Scientist: The target is a bacterial acylphosphatase: MSVNEAHIRVHLWIRGRVQGVFFRQSTWQRAQAIGGLRGWVRNLPDGRVEVLAQGTAPAVEALVTFCRQGPPQARVDQLERQDESPRADLAPFDMIA

The starting binder is a nanobody, numbered sequentially along its chain: QVQLVESGGGLVQAGGSLRLSCTASGRTISTDDVAWFRQAPGKERDRVSAIFGGGGVTWYHDSVKGRFTISRDNAKNTVYLQMNSLKPEDTAVYYCAAGFPVVGTGPSSYKYWGQGTQVTVSS

Structure prediction before any mutation:
Amino acid sequence: MSVNEAHIRVHLWIRGRVQGVFFRQSTWQRAQAIGGLRGWVRNLPDGRVEVLAQGTAPAVEALVTFCRQGPPQARVDQLERQDESPRADLAPFDMIA
Amino acid sequence: QVQLVESGGGLVQAGGSLRLSCTASGRTISTDDVAWFRQAPGKERDRVSAIFGGGGVTWYHDSVKGRFTISRDNAKNTVYLQMNSLKPEDTAVYYCAAGFPVVGTGPSSYKYWGQGTQVTVSS
């Protein structure tokens, strides 16, 4: 499998009132609406939401911009971002446990 | 008070072109999700194109892909829909919709709406 060099990969950790507010589901819905994204979103045991997203820069940045705000009931206090090299190891974007 | 105002509609022959504009006041839409919807008589309001906040990524309904182009001019607080190779099937009222964040794809997902502009494509 080839990795497109025009793609980027970002890893996010989102802190705040972000669980129990449909953050994970809304992130998934947003990713589907954007299209062309691979990766996942999950809730962490410590109360954070974790996102791994890979795709073209415009698609990934659109998802990151959404995550900084979150759905209406969320309050995002901090978003940590780590850029990573893209790899051919991700399925189409989905929610995971 | 947020207002979206569409312009650029009109009567055009099949195969022709139009450019619709949606200008916002009371809100900066440069990082909004903005979409064009259209509604033909007796039909549901359908999303035609969208431009997403943050990355400038665009989406097109299959019926318009390759013919329509959505774009944004942040200095003018305006989103455009360039419509080329128009067909009679494109006849509808076209609406600009905006918000952030938009979750979903239907009309109820968008908070702010314009009044619409009529596009009529004659054969």

Where do the two meet?

Colleague: On a helical face of the target. The binder's D33, in CDR1, forms a salt bridge with target R30. In CDR2, F52 rests on target A33 and I34, and V57 on target I34, P58 and A59. In CDR3, F100 lies against target T65 and Q69, P101 against target F66 and Q69, and V103 against target S26, Q29 and F66. The binder's V102 makes a backbone hydrogen bond to target R30. All the structures and binding effects we discuss come from computation, with nothing measured.

Scientist: What does F100I do to the binder?

Colleague: It is predicted to weaken binding. The phenylalanine lies against target T65 and Q69, whereas the isoleucine mutant has no reliable placement. A flat ring may cover that polar surface better than a smaller, branched side chain. The starting design remains the running best.

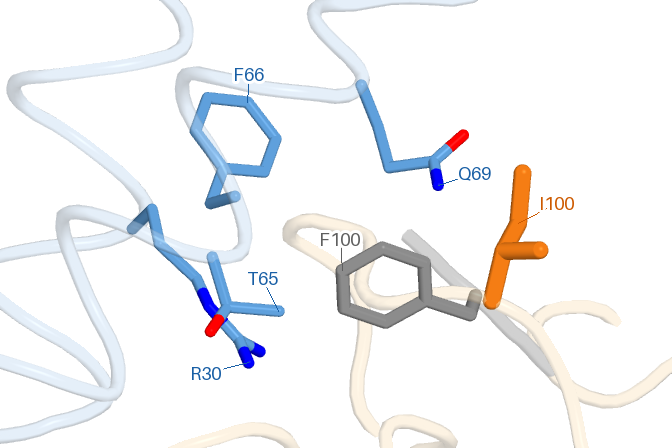
F100I is shown near target R30, T65, F66 and Q69, with the old side chain gray, the new one orange and the target's residues blue. Only one of the repeated predictions is pictured each time, with dashes for its possible hydrogen bonds; the discussion ignores those that don't recur across predictions.

Scientist: How about V57S with G99A?

Colleague: That mutant is expected to be a stronger binder, and becomes the running best. S57 keeps the valine's contacts with target P58 and A59 but gives up I34, while position 99 has no steady contact before or after. The binder's framework residue R47 gains a hydrogen bond to the backbone of target A33. Meanwhile P101 loses target Q69, and V103 loses target S26 and Q29. The binder may sit a little differently, but neither edit can be credited alone.

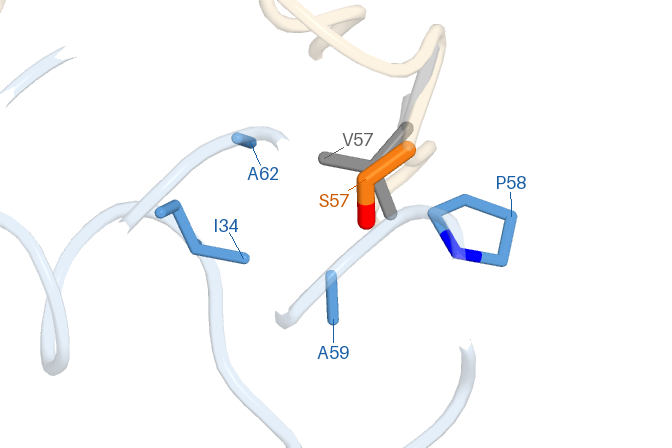
V57S is shown with target I34, P58, A59 and A62.

Scientist: From there, what about S57G and V103Y together?

Colleague: The pair is predicted to bind far worse. S57 touches target P58 and A59 and V103 touches target F66, but the mutant finds no convincing pose. Glycine removes a side chain and tyrosine adds considerable bulk, so either could be responsible.

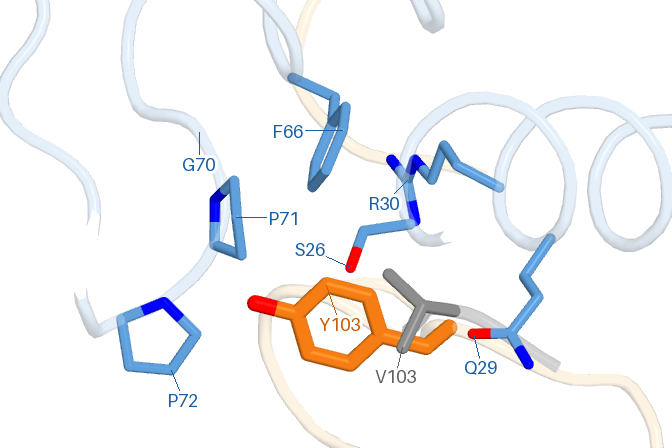
V103Y is shown among target S26, Q29, R30, F66 and G70 to P72.

Scientist: And F100K?

Colleague: By the model, it is much less likely to bind. The ring on target T65 and Q69 gives way to a flexible, charged chain, and the binder's placement becomes uncertain. As with isoleucine, the loss of a broad aromatic surface may be the cost.

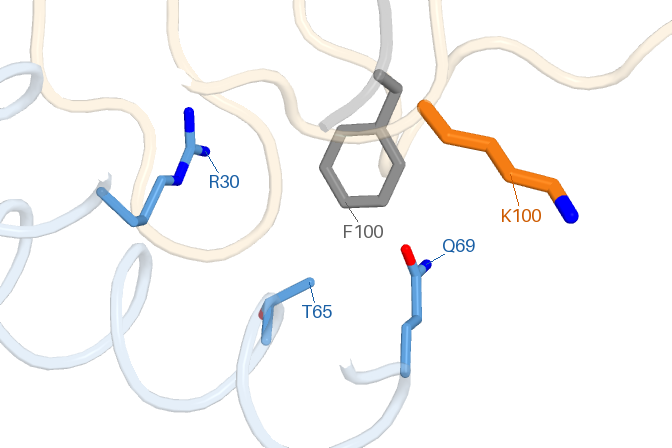
F100K is shown beside target R30, T65 and Q69.

Scientist: What happens with D33E, in CDR1?

Colleague: It is predicted to weaken binding greatly. The aspartate pairs with target R30, and with glutamate the model cannot settle on a complex. The charge is the same, so I infer that the extra methylene spoils the geometry of the salt bridge or the surrounding loops.

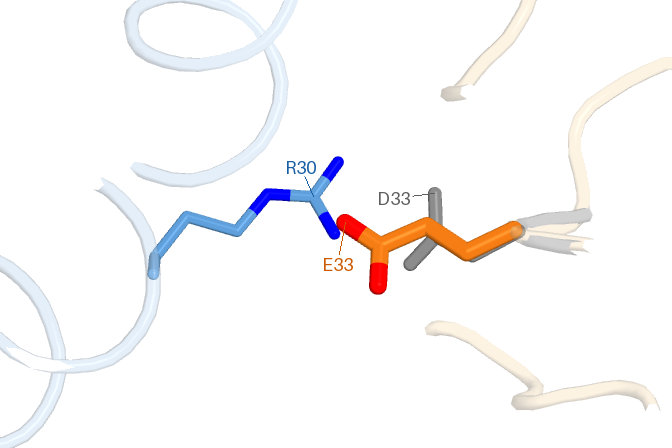
D33E is overlaid on the earlier design's pose, beside target R30.

Scientist: Suppose the edit is P101Y.

Colleague: The mutant is expected to be a far weaker binder. Proline sits against target F66, while tyrosine leaves no dependable pose. An aromatic partner for F66 sounds reasonable, but a large, rigid ring with a hydroxyl may not fit here.

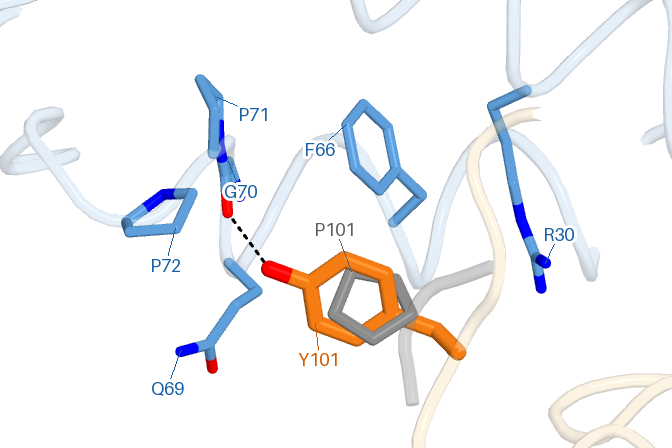
P101Y is shown with target R30, F66 and Q69 to P72.

Scientist: What about F52Y, in CDR2?

Colleague: Binding is predicted to be much weaker. F52 rests on target A33 and I34, both nonpolar, and the tyrosine mutant cannot be placed with confidence. The only addition is a hydroxyl, which may lack room or a hydrogen-bond partner.

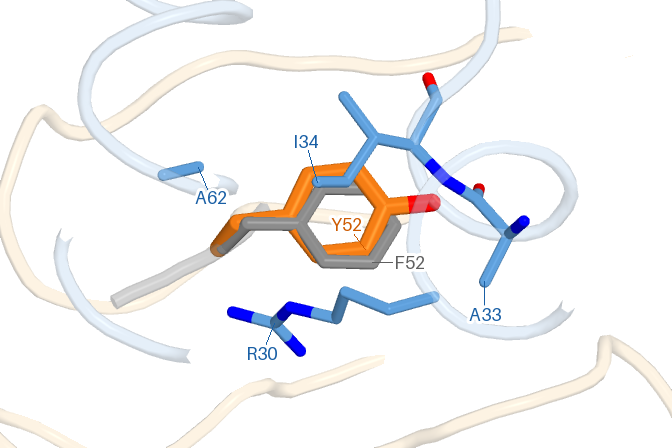
F52Y is laid onto the earlier pose, near target R30, A33, I34 and A62.

Scientist: How does G55R fare?

Colleague: It is predicted to bind far more tightly, so it becomes the running best. Glycine only grazes target P58, E61 and A62, whereas arginine lies against P58 and E61. Its long chain probably supplies missing surface, and its positive charge may suit the glutamate, although no salt bridge is evident. Elsewhere, the binder's R47 now also rests on target A33, G104 gains a backbone-to-backbone hydrogen bond with target Q29, and F100 loses target Q69.

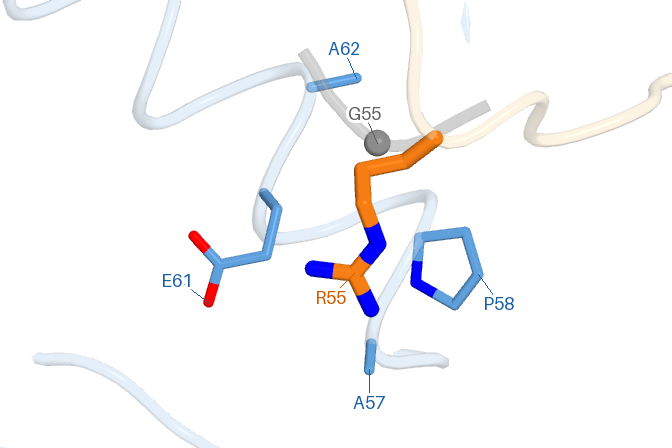
G55R is shown with target A57, P58, E61 and A62.

Scientist: With R55 in place, what do V103I and G104L do?

Colleague: Together they make the nanobody far less likely to bind, by the model. In the running best, V103 touches target R30 and F66, and G104 has its backbone bond to target Q29. The mutant has no trustworthy pose. Leucine might disfavor a backbone shape that glycine allows, or isoleucine might crowd the contact, and this pair cannot tell us which.

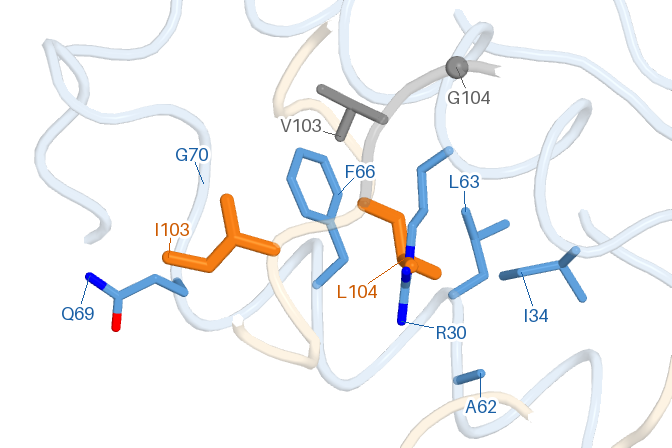
G104L and V103I are overlaid on the earlier pose, with target residues including R30, I34, F66 and Q69.

Scientist: And R55F combined with V102D?

Colleague: That is predicted to weaken binding sharply, with no clear arrangement of the two proteins. Phenylalanine removes the positive charge beside target P58 and E61. V102 bonds to target R30 through its backbone, so aspartate need not improve that bond, and it may put a charge in nonpolar surroundings. Either edit could do the damage.

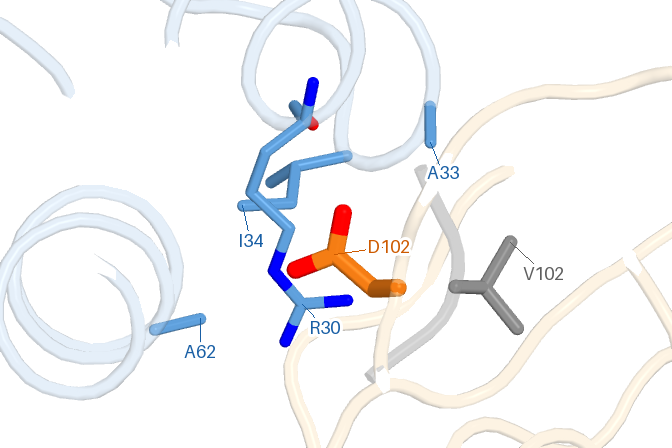
V102D is placed on the earlier pose, near target R30, A33, I34 and A62.

Scientist: What does F52K give?

Colleague: A much weaker binder is expected. The ring's contact with target A33 and I34 goes, and no well-defined complex emerges. Those hydrocarbon side chains offer nothing to compensate a lysine's charge, which probably makes it a poor match.

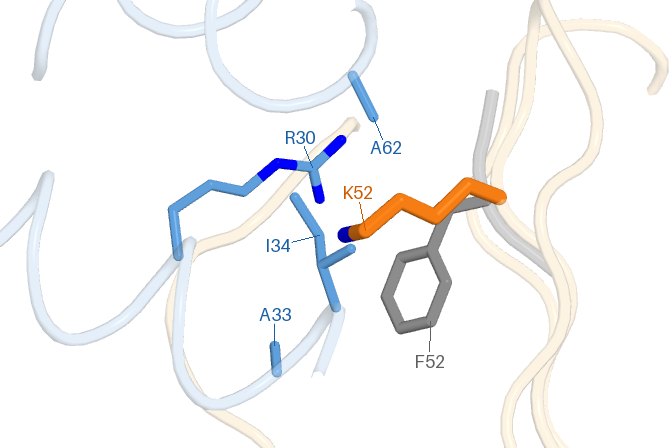
F52K is superimposed on the earlier pose, with target R30, A33, I34 and A62.

Scientist: How about F52L with V103I?

Colleague: This mutant is predicted to bind far worse. F52 covers target A33 and I34 and V103 meets target R30 and F66, but with both replaced the placement is unreliable. Both positions stay hydrophobic, which suggests that shape matters at one or both.

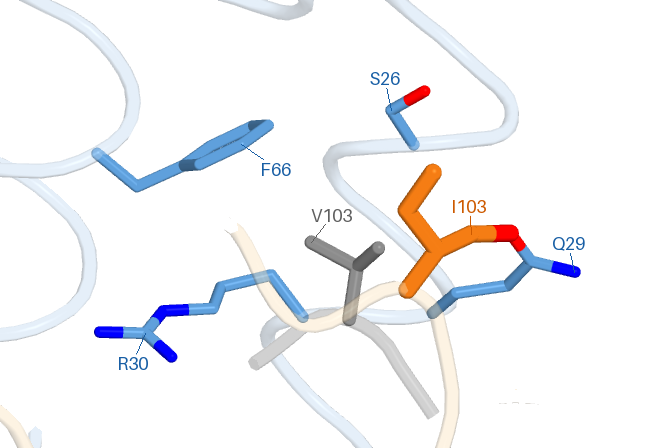
V103I is shown with target S26, Q29, R30 and F66.

Scientist: What is the effect of P101R?

Colleague: The model makes it much less likely to bind. Proline's contact with target F66 gives way to an uncertain pose. A long, positive side chain may be ill suited to that nonpolar spot, especially with target R30 nearby.

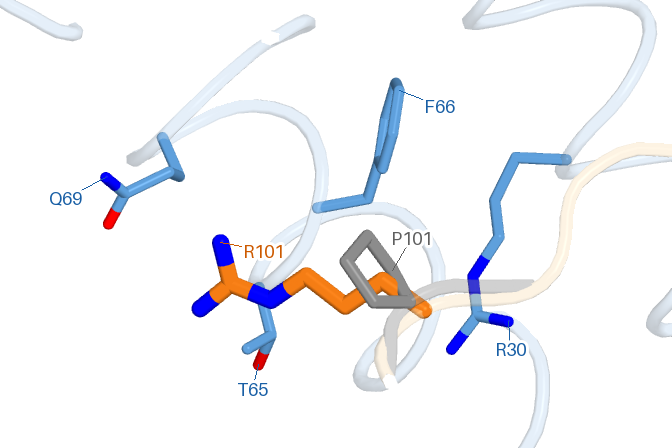
P101R is shown beside target R30, T65, F66 and Q69.

Scientist: And D33Q together with F52L?

Colleague: They are predicted to bind far more weakly, and no convincing complex forms. Neutral glutamine cannot keep the salt bridge to target R30, and leucine takes away the ring over target A33 and I34. Both are plausible costs, but their shares are unknown.

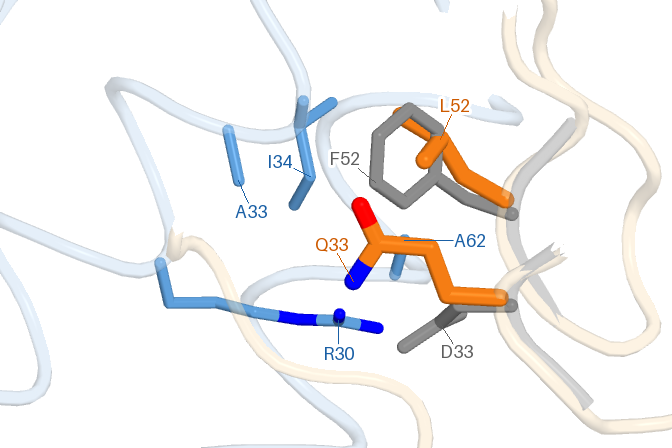
F52L and D33Q are laid onto the earlier pose, near target R30, A33, I34 and A62.

Scientist: What about P101G?

Colleague: It is expected to be a far weaker binder. Where proline sits against target F66, glycine only brushes R30 and F66. The binder's V103 regains target Q29, evidently without making up the difference. Position 101 seems to need a side chain to fill the space, and glycine may also loosen the loop.

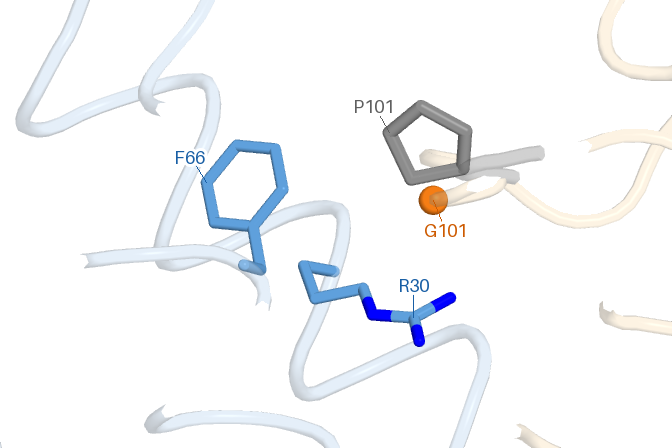
P101G is shown with target R30 and F66.

Scientist: How does F52Y behave in the design that carries R55?

Colleague: Again it is predicted to bind much worse. Phenylalanine still lies on target A33 and I34, and tyrosine still yields no secure placement. The hydroxyl appears to be unwelcome with or without R55.

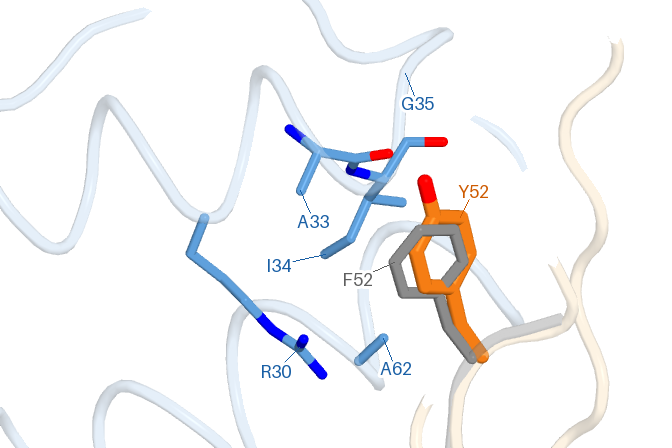
F52Y is overlaid on the earlier pose, with target R30, A33, I34, G35 and A62.

Scientist: And P101L?

Colleague: That edit is predicted to strengthen binding, and it joins the running best. Proline touches target F66, while leucine reaches T65 and Q69 as well. Set beside glycine, tyrosine and arginine, this suggests that a medium-sized nonpolar side chain fits the space, and that proline's rigidity is dispensable.

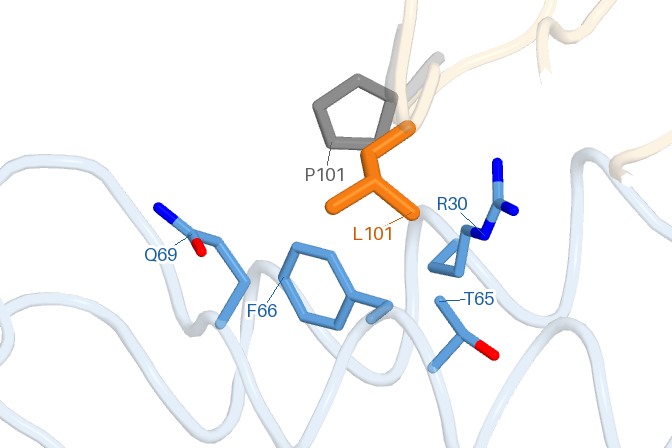
P101L is shown with target R30, T65, F66 and Q69.

Scientist: Which design comes out best overall?

Colleague: The one carrying G55R, V57S, G99A and P101L. It is predicted to bind far better than the start, and the model is confident of its interface.

Its sequence is: QVQLVESGGGLVQAGGSLRLSCTASGRTISTDDVAWFRQAPGKERDRVSAIFGGRGSTWYHDSVKGRFTISRDNAKNTVYLQMNSLKPEDTAVYYCAAAFLVVGTGPSSYKYWGQGTQVTVSS

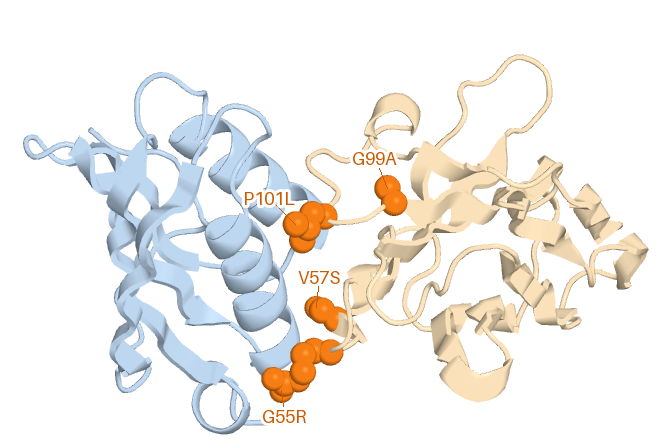
The whole final complex is shown with the target pale blue, the binder pale orange and the side chains that differ from the start as orange spheres.

Scientist: So what does this target want from a binder?

Colleague: The predictions favor a short acidic side chain, D33, against target R30, and a plain aromatic ring, F52, on target A33 and I34. They favor arginine at binder position 55, along target P58 and E61, and leucine at 101, across target T65, F66 and Q69. Around these, the binder's R47 bonds to the backbone of target A33, S57 meets target P58 and A59, and V103 meets target R30 and F66. The backbones of V102 and G104 bond to target R30 and Q29, respectively. The side-chain preferences at 57, 99 and 102 to 104 are less certain, since those positions change only in pairs.

On the binder, the predictions argue against lengthening the acid at 33, adding a hydroxyl or a positive charge at 52, and putting glycine, tyrosine or arginine at 101. They also favor phenylalanine over isoleucine or lysine at 100, although that comparison comes from earlier designs and F100 is not among the final contacts.